User: Here are an antibody Fv and its target, an ADF-H domain of Aedes aegypti twinfilin.

Target: QTGIKANAELLKFFGKCKDGKTRVLKVSIENEELALVDHKAVKKDWEKDYDALVKPLVEDDVPCYILYRLDYKIPTGYAWLLLSWVPEAATVRQKMLYASTKATLKLEFGSSNIKEEINATTKEETTLKGYQKHKI

Starting design: VH: QVELVQSGAEVKKPGESLKISCKGSGYSDSIIIIGWVRQAPGKGLEWMGIILFPSLFTRYSPSFQGQVTISADKSISTAYLQWSSLKASDTAMYYCARDKEDTDAAAFFYWGQGTLVTVSS VL: DIALTQPASVSGSPGQSITISCTGTSSDVWSSFDFSWYQQHPGKAPKLMIYEVSKRPSGVSNRFSGSKSGNTASLTISGLQAEDEADYYCSSLDSKTFQAVFGGGTKLTVL

Modelled complex:
């Protein structure tokens, strides 16, 4: 039985985005595939980039995954944060779809590169303050 | 039009396996939930579990977890309900049902005609 | 475990209004849940009458209405007609566990 997998464009970008120039990418489930919706380049350090680059990507009531590059190093490159945005107002179908597909996204991106994970249901949880509270 | 067509009635003995089907139409690029519902003779409706198209993610009622298997074949828009070893207590009408993609809740808008399963020695 | 309790039976005369209740086992758990209602005539598959507490599918008479207060959902049928005689089931799905349940059902008799 086949599940939802990254499309060819997203798989190619997963390789490209680890070149050090990409700060964040937004992934959604479209047409039975994980698809690249948007991405933003590094502008400042990761803390200063966070709210400016993440906030525009988080749409009210529209689930998505956000992969955000933290600047600390690990053996396989930079550490990444997976922010899974599934708002309370999302439909049951969308909640189920995003909950069931997260593991595939992590595997295809590179599970070893994802060192931190946040499951956000409120906008506050998608902010830098929300990230900081999650760490404490 | 959304139609759910179930496989025909079954007469089985305890210990036998069985796989019944629910073939949909009008499936396309939509995210939908197909559920299975049991109704024992003279009894009420029991929610057994669901499968989500297109991911094929499943969820079961605690009462049915490990007792049945829900699966699907996306290429022919068909969901299945399967027993590895039937019991007399599995005698019931089995419905498949589907939600409607443009709603916020997993309410079953469309129902199959039912498959009567009789298990007796 | 989650459960929904309905009266075993209700009755009414043609033209009257009746209400069928559906009560969840814990008020704290159910207060945020959506409820749906199904009608089932003998020998027939169930039919969705109400979803998301109070919404009617296309083709369902406005004589059928739904509401909720706390952990109790209510189906109200106004202008009762003979063809309304059927079994009625409430249902709800937990969006965290993706598990659902039906109530035990209520037999409506039209006298």
């Amino acid at each position: 039985q086949t599940g939802i997998k990254a499309n060819a464009e997203l798989l190619k970008f997963f390789g490209k985005c680890k070149d050090g120039k990409t700060r964040v990418l937004k992934v959604s489930i479209e047409n039975e595939e994980l698809a690249l919706v948007d991405h933003k380049a590094v502008k400042k350090d990761w803390e200063k980039d966070y709210d400016a680059l993440v906030k525009p990507l988080v749409e009210d009531d529209v689930p998505c995954y956000i992969l955000y590059r933290l600047d600390y190093k690990i053996p396989t490159g930079y550490a990444w944060l997976l922010l899974s945005w599934v708002p309370e107002a999302a439909t049951v179908r969308q909640k189920m779809l995003y909950a069931s597909t997260k593991a595939t996204l992590k595997l295809e991106f590179g599970s070893s590169n994802i060192k931190e994970e946040i499951n956000a249901t409120t906008k506050e949880e998608t902010t830098l303050k929300g990230y900081q509270k999650h760490k404490i | 039009q959304v139609e759910l067509v179930q496989s025909g009635a079954e007469v089985k003995k305890p210990g036998e396996s069985l796989k019944i089907s629910c073939k949909g139409s009008g499936y396309s690029d939509s995210i939908i939930i197909i559920g299975w519902v049991r109704q024992a003779p003279g009894k009420g409706l029991e929610w057994m579990g669901i499968i989500l198209f297109p991911s094929l993610f499943t969820r079961y009622s605690p009462s049915f977890q490990g007792q049945v298997t829900i699966s699907a074949d996306k290429s022919i828009s068909t969901a299945y309900l399967q027993w590895s070893s039937l019991k007399a207590s599995d005698t019931a009408m089995y419905y498949c049902a589907r939600d409607k993609e443009d709603t916020d809740a997993a309410a079953f808008f469309y129902w199959g005609q039912g498959t009567l399963v009789t298990v007796s020695s | 475990d989650i459960a929904l309790t309905q009266p075993a039976s209700v009755s009414g005369s043609p033209g009257q209004s009746i209400t069928i209740s559906c009560t969840g086992t814990s008020s704290d758990v159910w207060s945020s849940f959506d409820f749906s209602w199904y009608q089932q005539h003998p020998g027939k598959a169930p039919k969705l009458m109400i979803y998301e507490v109070s919404k009617r599918p296309s083709g369902v008479s406005n004589r059928f209405s739904g509401s909720k207060s706390g952990n109790t959902a209510s189906l109200t049928i106004s202008g009762l007609q003979a063809e309304d005689e059927a079994d009625y089931y409430c249902s709800s799905l937990d969006s965290k566990t993706f598990q659902a349940v039906f109530g035990g059902g209520t037999k409506l008799t039209v006298l």

How does the design sit?

Model: All structures and outcomes here are computed predictions, plausible but untested by experiment. H: and L: mark the antibody's heavy and light chains, each numbered sequentially, and unprefixed residues are the target's.

The Fv covers a helix, with H:I31, H:I33, H:I50, H:L52, H:F57 and L:F98 gathered around M96 and L97. H:D99 forms a salt bridge with R93, and H:S55 hydrogen-bonds to S100. In the target's loops, T91 meets H:D104 and E32 pairs with H:K74.

User: What is your best estimate: does H:I31→N strengthen, weaken or preserve binding?

Model: It weakens binding greatly, by this estimate. The isoleucine, in CDR-H1, lies against R93 and L97, and the variant has no reliable placement. A polar amide probably substitutes poorly for that hydrophobic contact.

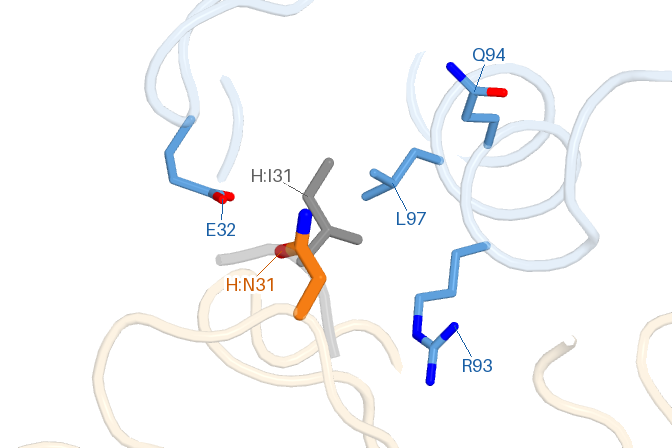
H:I31→N, with the old side chain gray, the new one orange, and target residues E32, R93, Q94 and L97 blue. Throughout, dashed lines are the polar contacts of just the one model drawn; the text counts only contacts that most of the models share.

User: Is a variant with H:L52→D, H:S55→E and H:F57→E expected to keep, gain or lose binding?

Model: It is likely to lose a great deal. These CDR-H2 positions cover I4, M96, L97 and S100, and no convincing pose remains. Burying carboxylates against a largely nonpolar surface is a plausible cause.

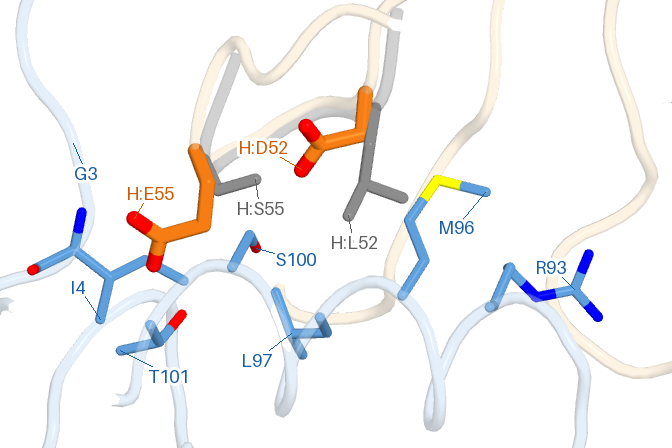
H:L52→D and H:S55→E, overlaid on the earlier pose near I4, M96, L97 and S100.

User: Is the effect of H:S55→N, H:A105→S and L:V53→N on affinity positive, negative or null?

Model: Positive, as predicted, and this becomes the current lead. H:N55 keeps serine's contacts with I4 and S100, reaches L97 and adds a hydrogen bond to T101. H:S105 gains a backbone hydrogen bond with R93, while L:N53 makes no lasting contact. The amide's reach may help, but the trial isolates no substitution.

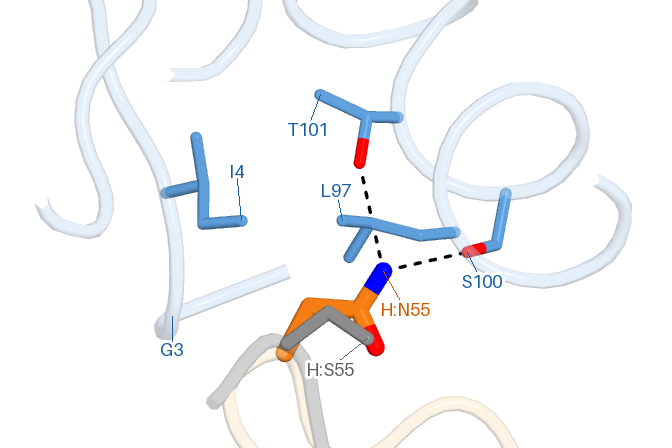
H:S55→N beside I4, L97, S100 and T101.

User: Would H:N55→L strengthen, weaken or preserve binding?

Model: Weaken it, by this estimate. Leucine rests against T2 and I4 but cannot hydrogen-bond to S100 or T101. It is similar in size to asparagine, which suggests that the polar group matters.

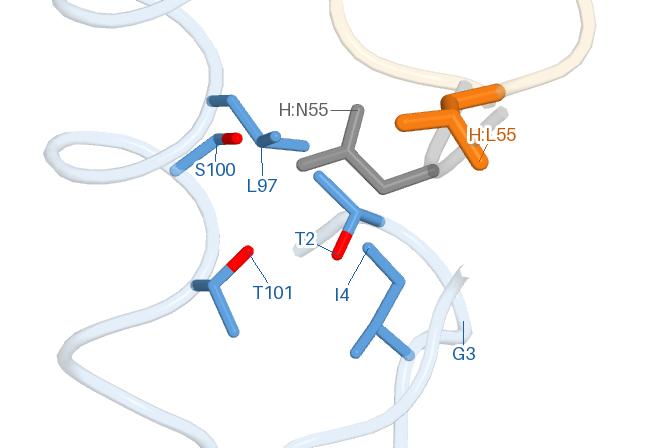
H:N55→L beside T2, I4, S100 and T101.

User: Should I expect H:D29→F, H:I31→D and H:F57→D to keep, gain or lose binding?

Model: Expect a large loss, with no dependable pose. Removing H:D29 might ease repulsion from E32, but placing acids where H:I31 and H:F57 cover L97 and M96 probably outweighs that.

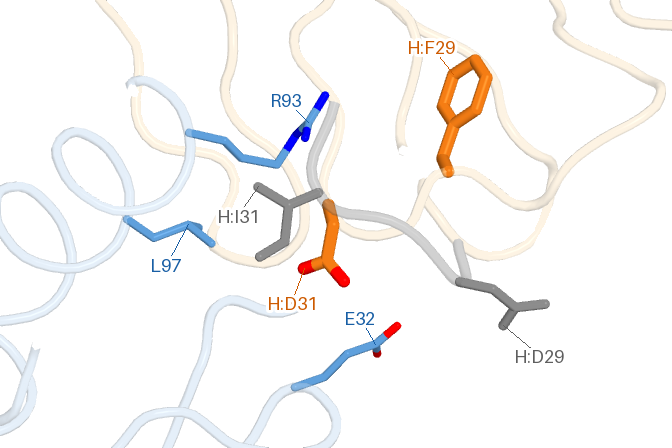
H:I31→D and H:D29→F near E32, R93 and L97.

User: What effect do H:I34→V, L:S31→K and L:L93→F have on affinity?

Model: About null, as modelled, so the current lead stays. Phenylalanine in CDR-L3 settles against V92, which leucine only grazes, without evident benefit. The other positions have no stable target contact before or after.

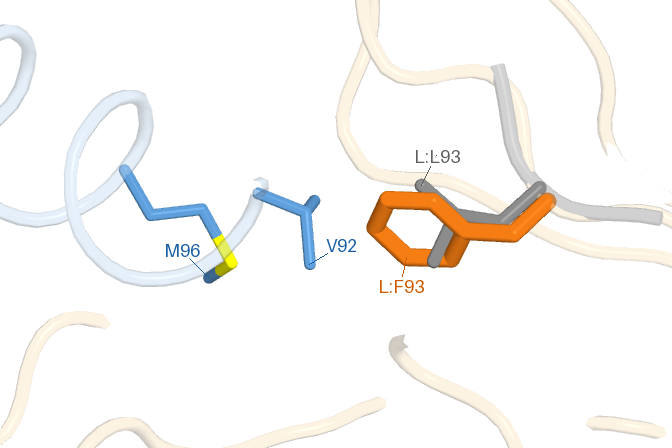
L:L93→F beside V92 and M96.

User: What is your estimate for H:D104→R?

Model: It strengthens predicted binding and joins the current lead. Aspartate in CDR-H3 lies against T91, whereas arginine merely brushes V92, so its own contacts do not explain the gain. Elsewhere, R93 gains a salt bridge with H:D29 and a backbone hydrogen bond with H:I31, while H:N55 loses L97 and T101. The benefit may come from this resettling.

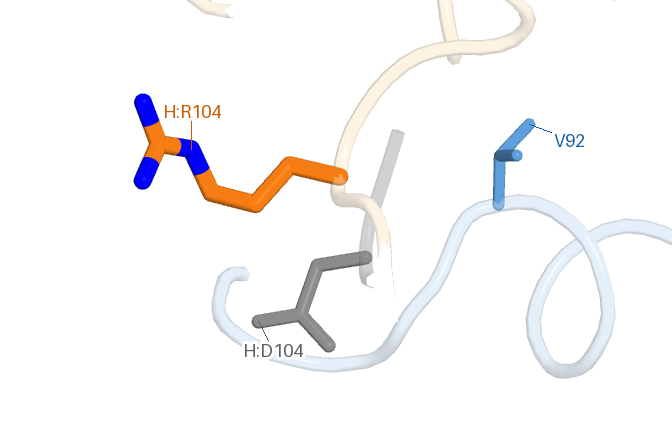
H:D104→R near V92, with the old binder overlaid on the new pose.

User: Is the H:D102→N variant expected to keep, gain or lose binding?

Model: It is likely to keep it, and the current lead is unchanged. Acid and amide alike only skim T91, so this charge appears to matter little.

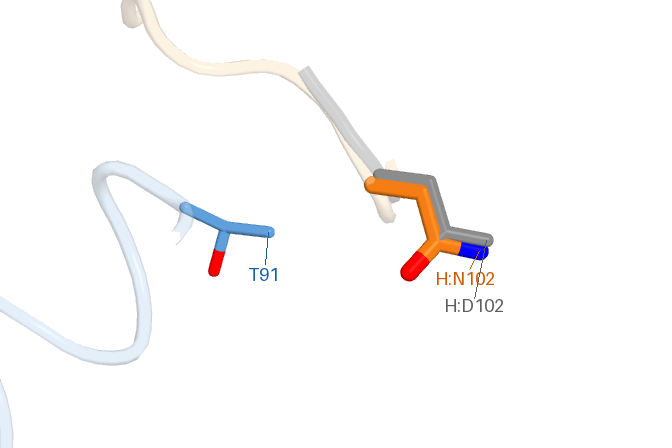
H:D102→N beside T91.

User: Are H:K100→N, H:R104→Y and L:S95→W together positive, negative or null for affinity?

Model: Positive, in the prediction, and all three enter the current lead. H:Y104 lies along A89, A90 and T91, where arginine hardly engages the target. L:W95 turns a glancing contact with K95 into packing across V86, K95, M96, A99 and T121. H:N100, like the lysine, just grazes R93. The broad aromatic rings probably supply the gain, though their shares are unresolved.

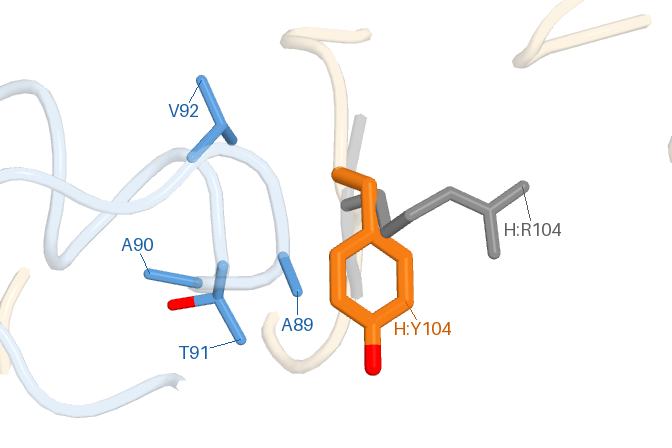
H:R104→Y beside A89, A90, T91 and V92.

User: Do H:S28→N, H:I32→Y and L:L93→I strengthen, weaken or preserve binding?

Model: They weaken it sharply, by this estimate. L:I93 loses leucine's contact with M96, H:N28 loses a faint touch on E32, and H:Y32 remains marginal to R93. H:I31 also releases Q94, and H:N55 releases L97. Altered loop shapes might be responsible, but these contacts do not readily explain so large a drop.

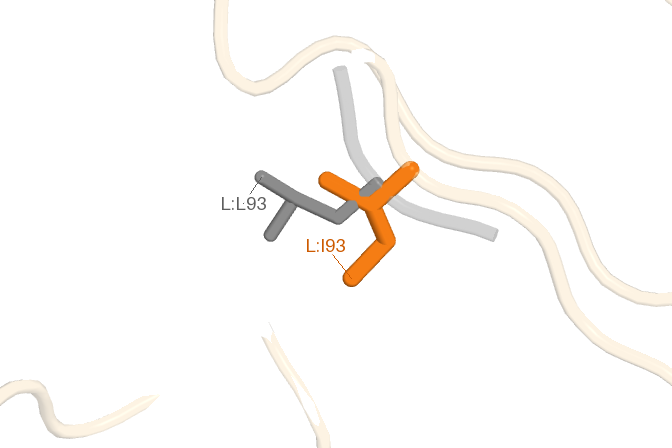
L:L93→I, with the old binder overlaid on the new pose and no target residue near enough to draw.

User: How is binding expected to fare with H:S28→G, H:L52→E and H:D102→Y?

Model: A heavy loss is likely, and the variant finds no trustworthy pose. H:S28 and H:D102 are peripheral, whereas H:L52 sits on M96 and L97. Charge at that hydrophobic spot is the main suspect, consistent with the trial containing H:L52→D, though neither isolates it.

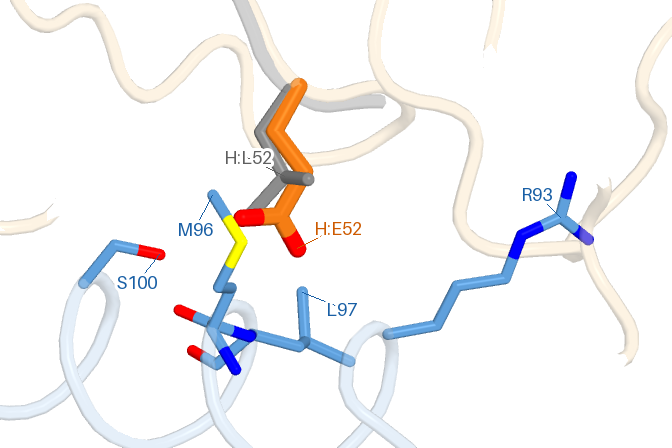
H:L52→E, overlaid on the earlier pose near R93, M96, L97 and S100.

User: Is the effect of H:F57→E, H:Y104→A and L:F98→V positive, negative or null?

Model: Strongly negative, as computed, leaving the pose uncertain. The trial removes aromatic rings from S100, from the A89 to T91 loop, and from M96 and A99. Lost packing probably contributes, but the blame cannot be divided.

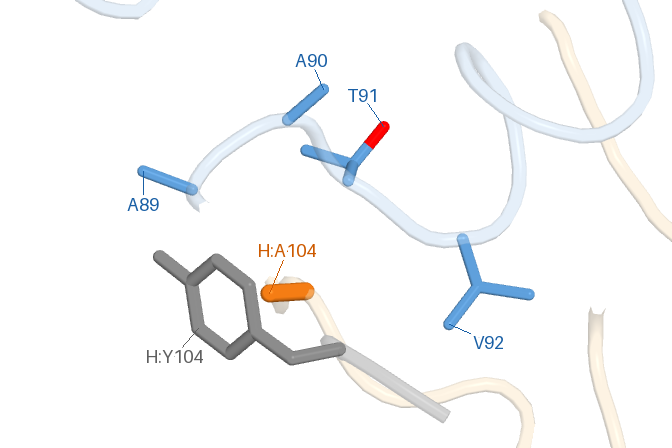
H:Y104→A beside A89, A90, T91 and V92.

User: Does H:F57→M alone strengthen, weaken or preserve binding?

Model: It weakens it greatly, by this estimate. Phenylalanine rests against S100, and with methionine the Fv cannot be placed reliably. Hydrophobicity alone seems insufficient, so the flat, rigid ring may be what counts.

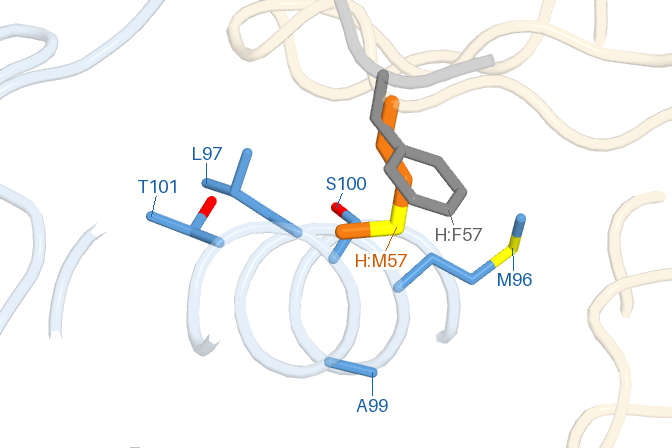
H:F57→M, overlaid on the earlier pose near M96, A99 and S100.

User: Is H:N55→R expected to keep, gain or lose binding?

Model: It is likely to lose much of it, with no credible pose. Asparagine fits between I4 and L97 while bonding to S100 and T101. Arginine is probably too long for that niche, and its charge costly to bury.

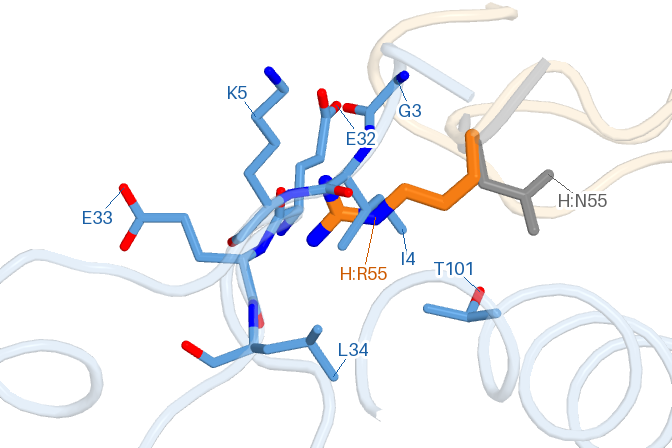
H:N55→R, overlaid on the earlier pose near I4, K5, E32 and T101.

User: Is L:S32→K positive, negative or null for affinity?

Model: Essentially null, as predicted, and it is not carried forward. Neither side chain at this CDR-L1 position makes lasting contact with the target.

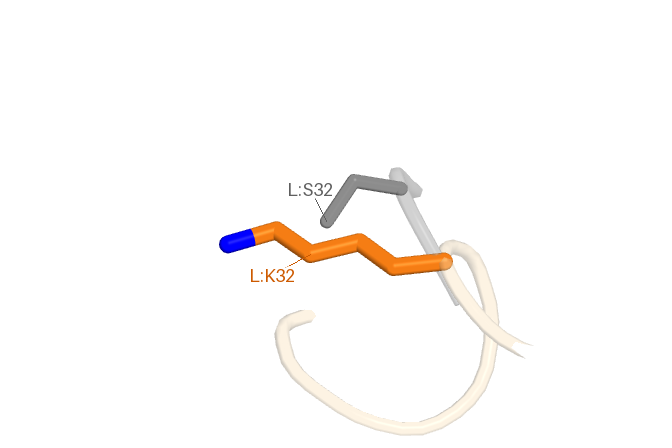
L:S32→K, with no target residue near enough to draw.

User: What is your estimate for H:S28→N, H:Y104→R and L:W95→T?

Model: They weaken predicted binding. H:R104 only brushes the loop that tyrosine covers, and L:T95 retains just K95 from tryptophan's footprint. H:N28 stays marginal to E32. This supports the value of the aromatics without separating them.

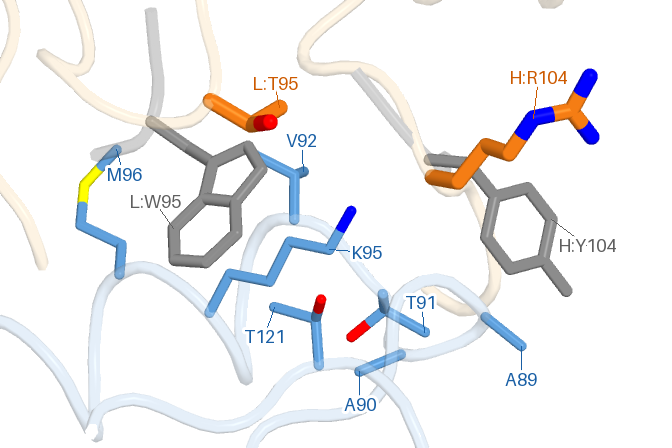
H:Y104→R and L:W95→T near A89, A90, T91, K95, M96 and T121.

User: Should H:S105→D keep, gain or lose binding?

Model: It is likely to lose binding. Serine grazes V92, while aspartate makes a backbone hydrogen bond with R93. H:T103 also gains a hydrogen bond to R93, but H:D99 loses its packing there. The new arrangement may disturb a better one, though the contacts leave the cause unclear.

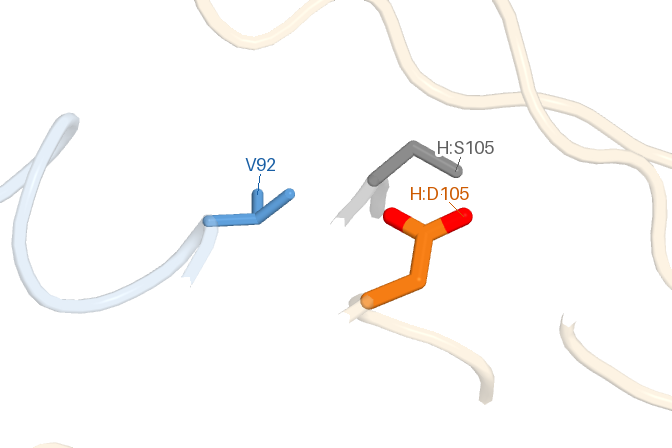
H:S105→D beside V92.

User: Which design is best overall?

Model: The current lead, which is predicted to bind far better than the start. It carries H:S55→N, H:K100→N, H:D104→Y, H:A105→S, L:V53→N and L:S95→W.

Final design: VH: QVELVQSGAEVKKPGESLKISCKGSGYSDSIIIIGWVRQAPGKGLEWMGIILFPNLFTRYSPSFQGQVTISADKSISTAYLQWSSLKASDTAMYYCARDNEDTYSAAFFYWGQGTLVTVSS VL: DIALTQPASVSGSPGQSITISCTGTSSDVWSSFDFSWYQQHPGKAPKLMIYENSKRPSGVSNRFSGSKSGNTASLTISGLQAEDEADYYCSSLDWKTFQAVFGGGTKLTVL

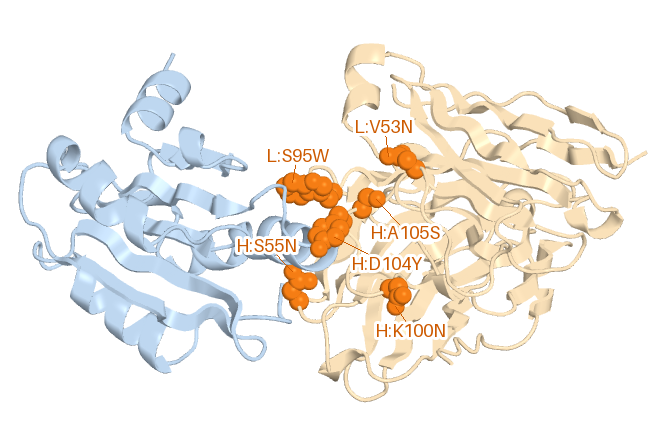
The final complex, with the target pale blue, the binder pale orange and side chains that differ from the start as orange spheres.

User: What does this target want from a binder?

Model: The predictions favor hydrophobic cover over M96 and L97, supplied by H:I31, H:I33, H:L52, L:L93 and L:F98, with the ring of H:F57 against S100. They prefer a compact hydrogen-bonding side chain, H:N55, beside S100 and T101. The best design retains salt bridges from H:D99 to R93 and H:K74 to E32, although no trial tests them directly. The large aromatics H:Y104 and L:W95, supported only in combination, extend the interface toward A89 and T121.

The predictions argue against polar replacements for H:I31, acids in the CDR-H2 patch, methionine for H:F57, leucine or arginine for H:N55, and aspartate for H:S105.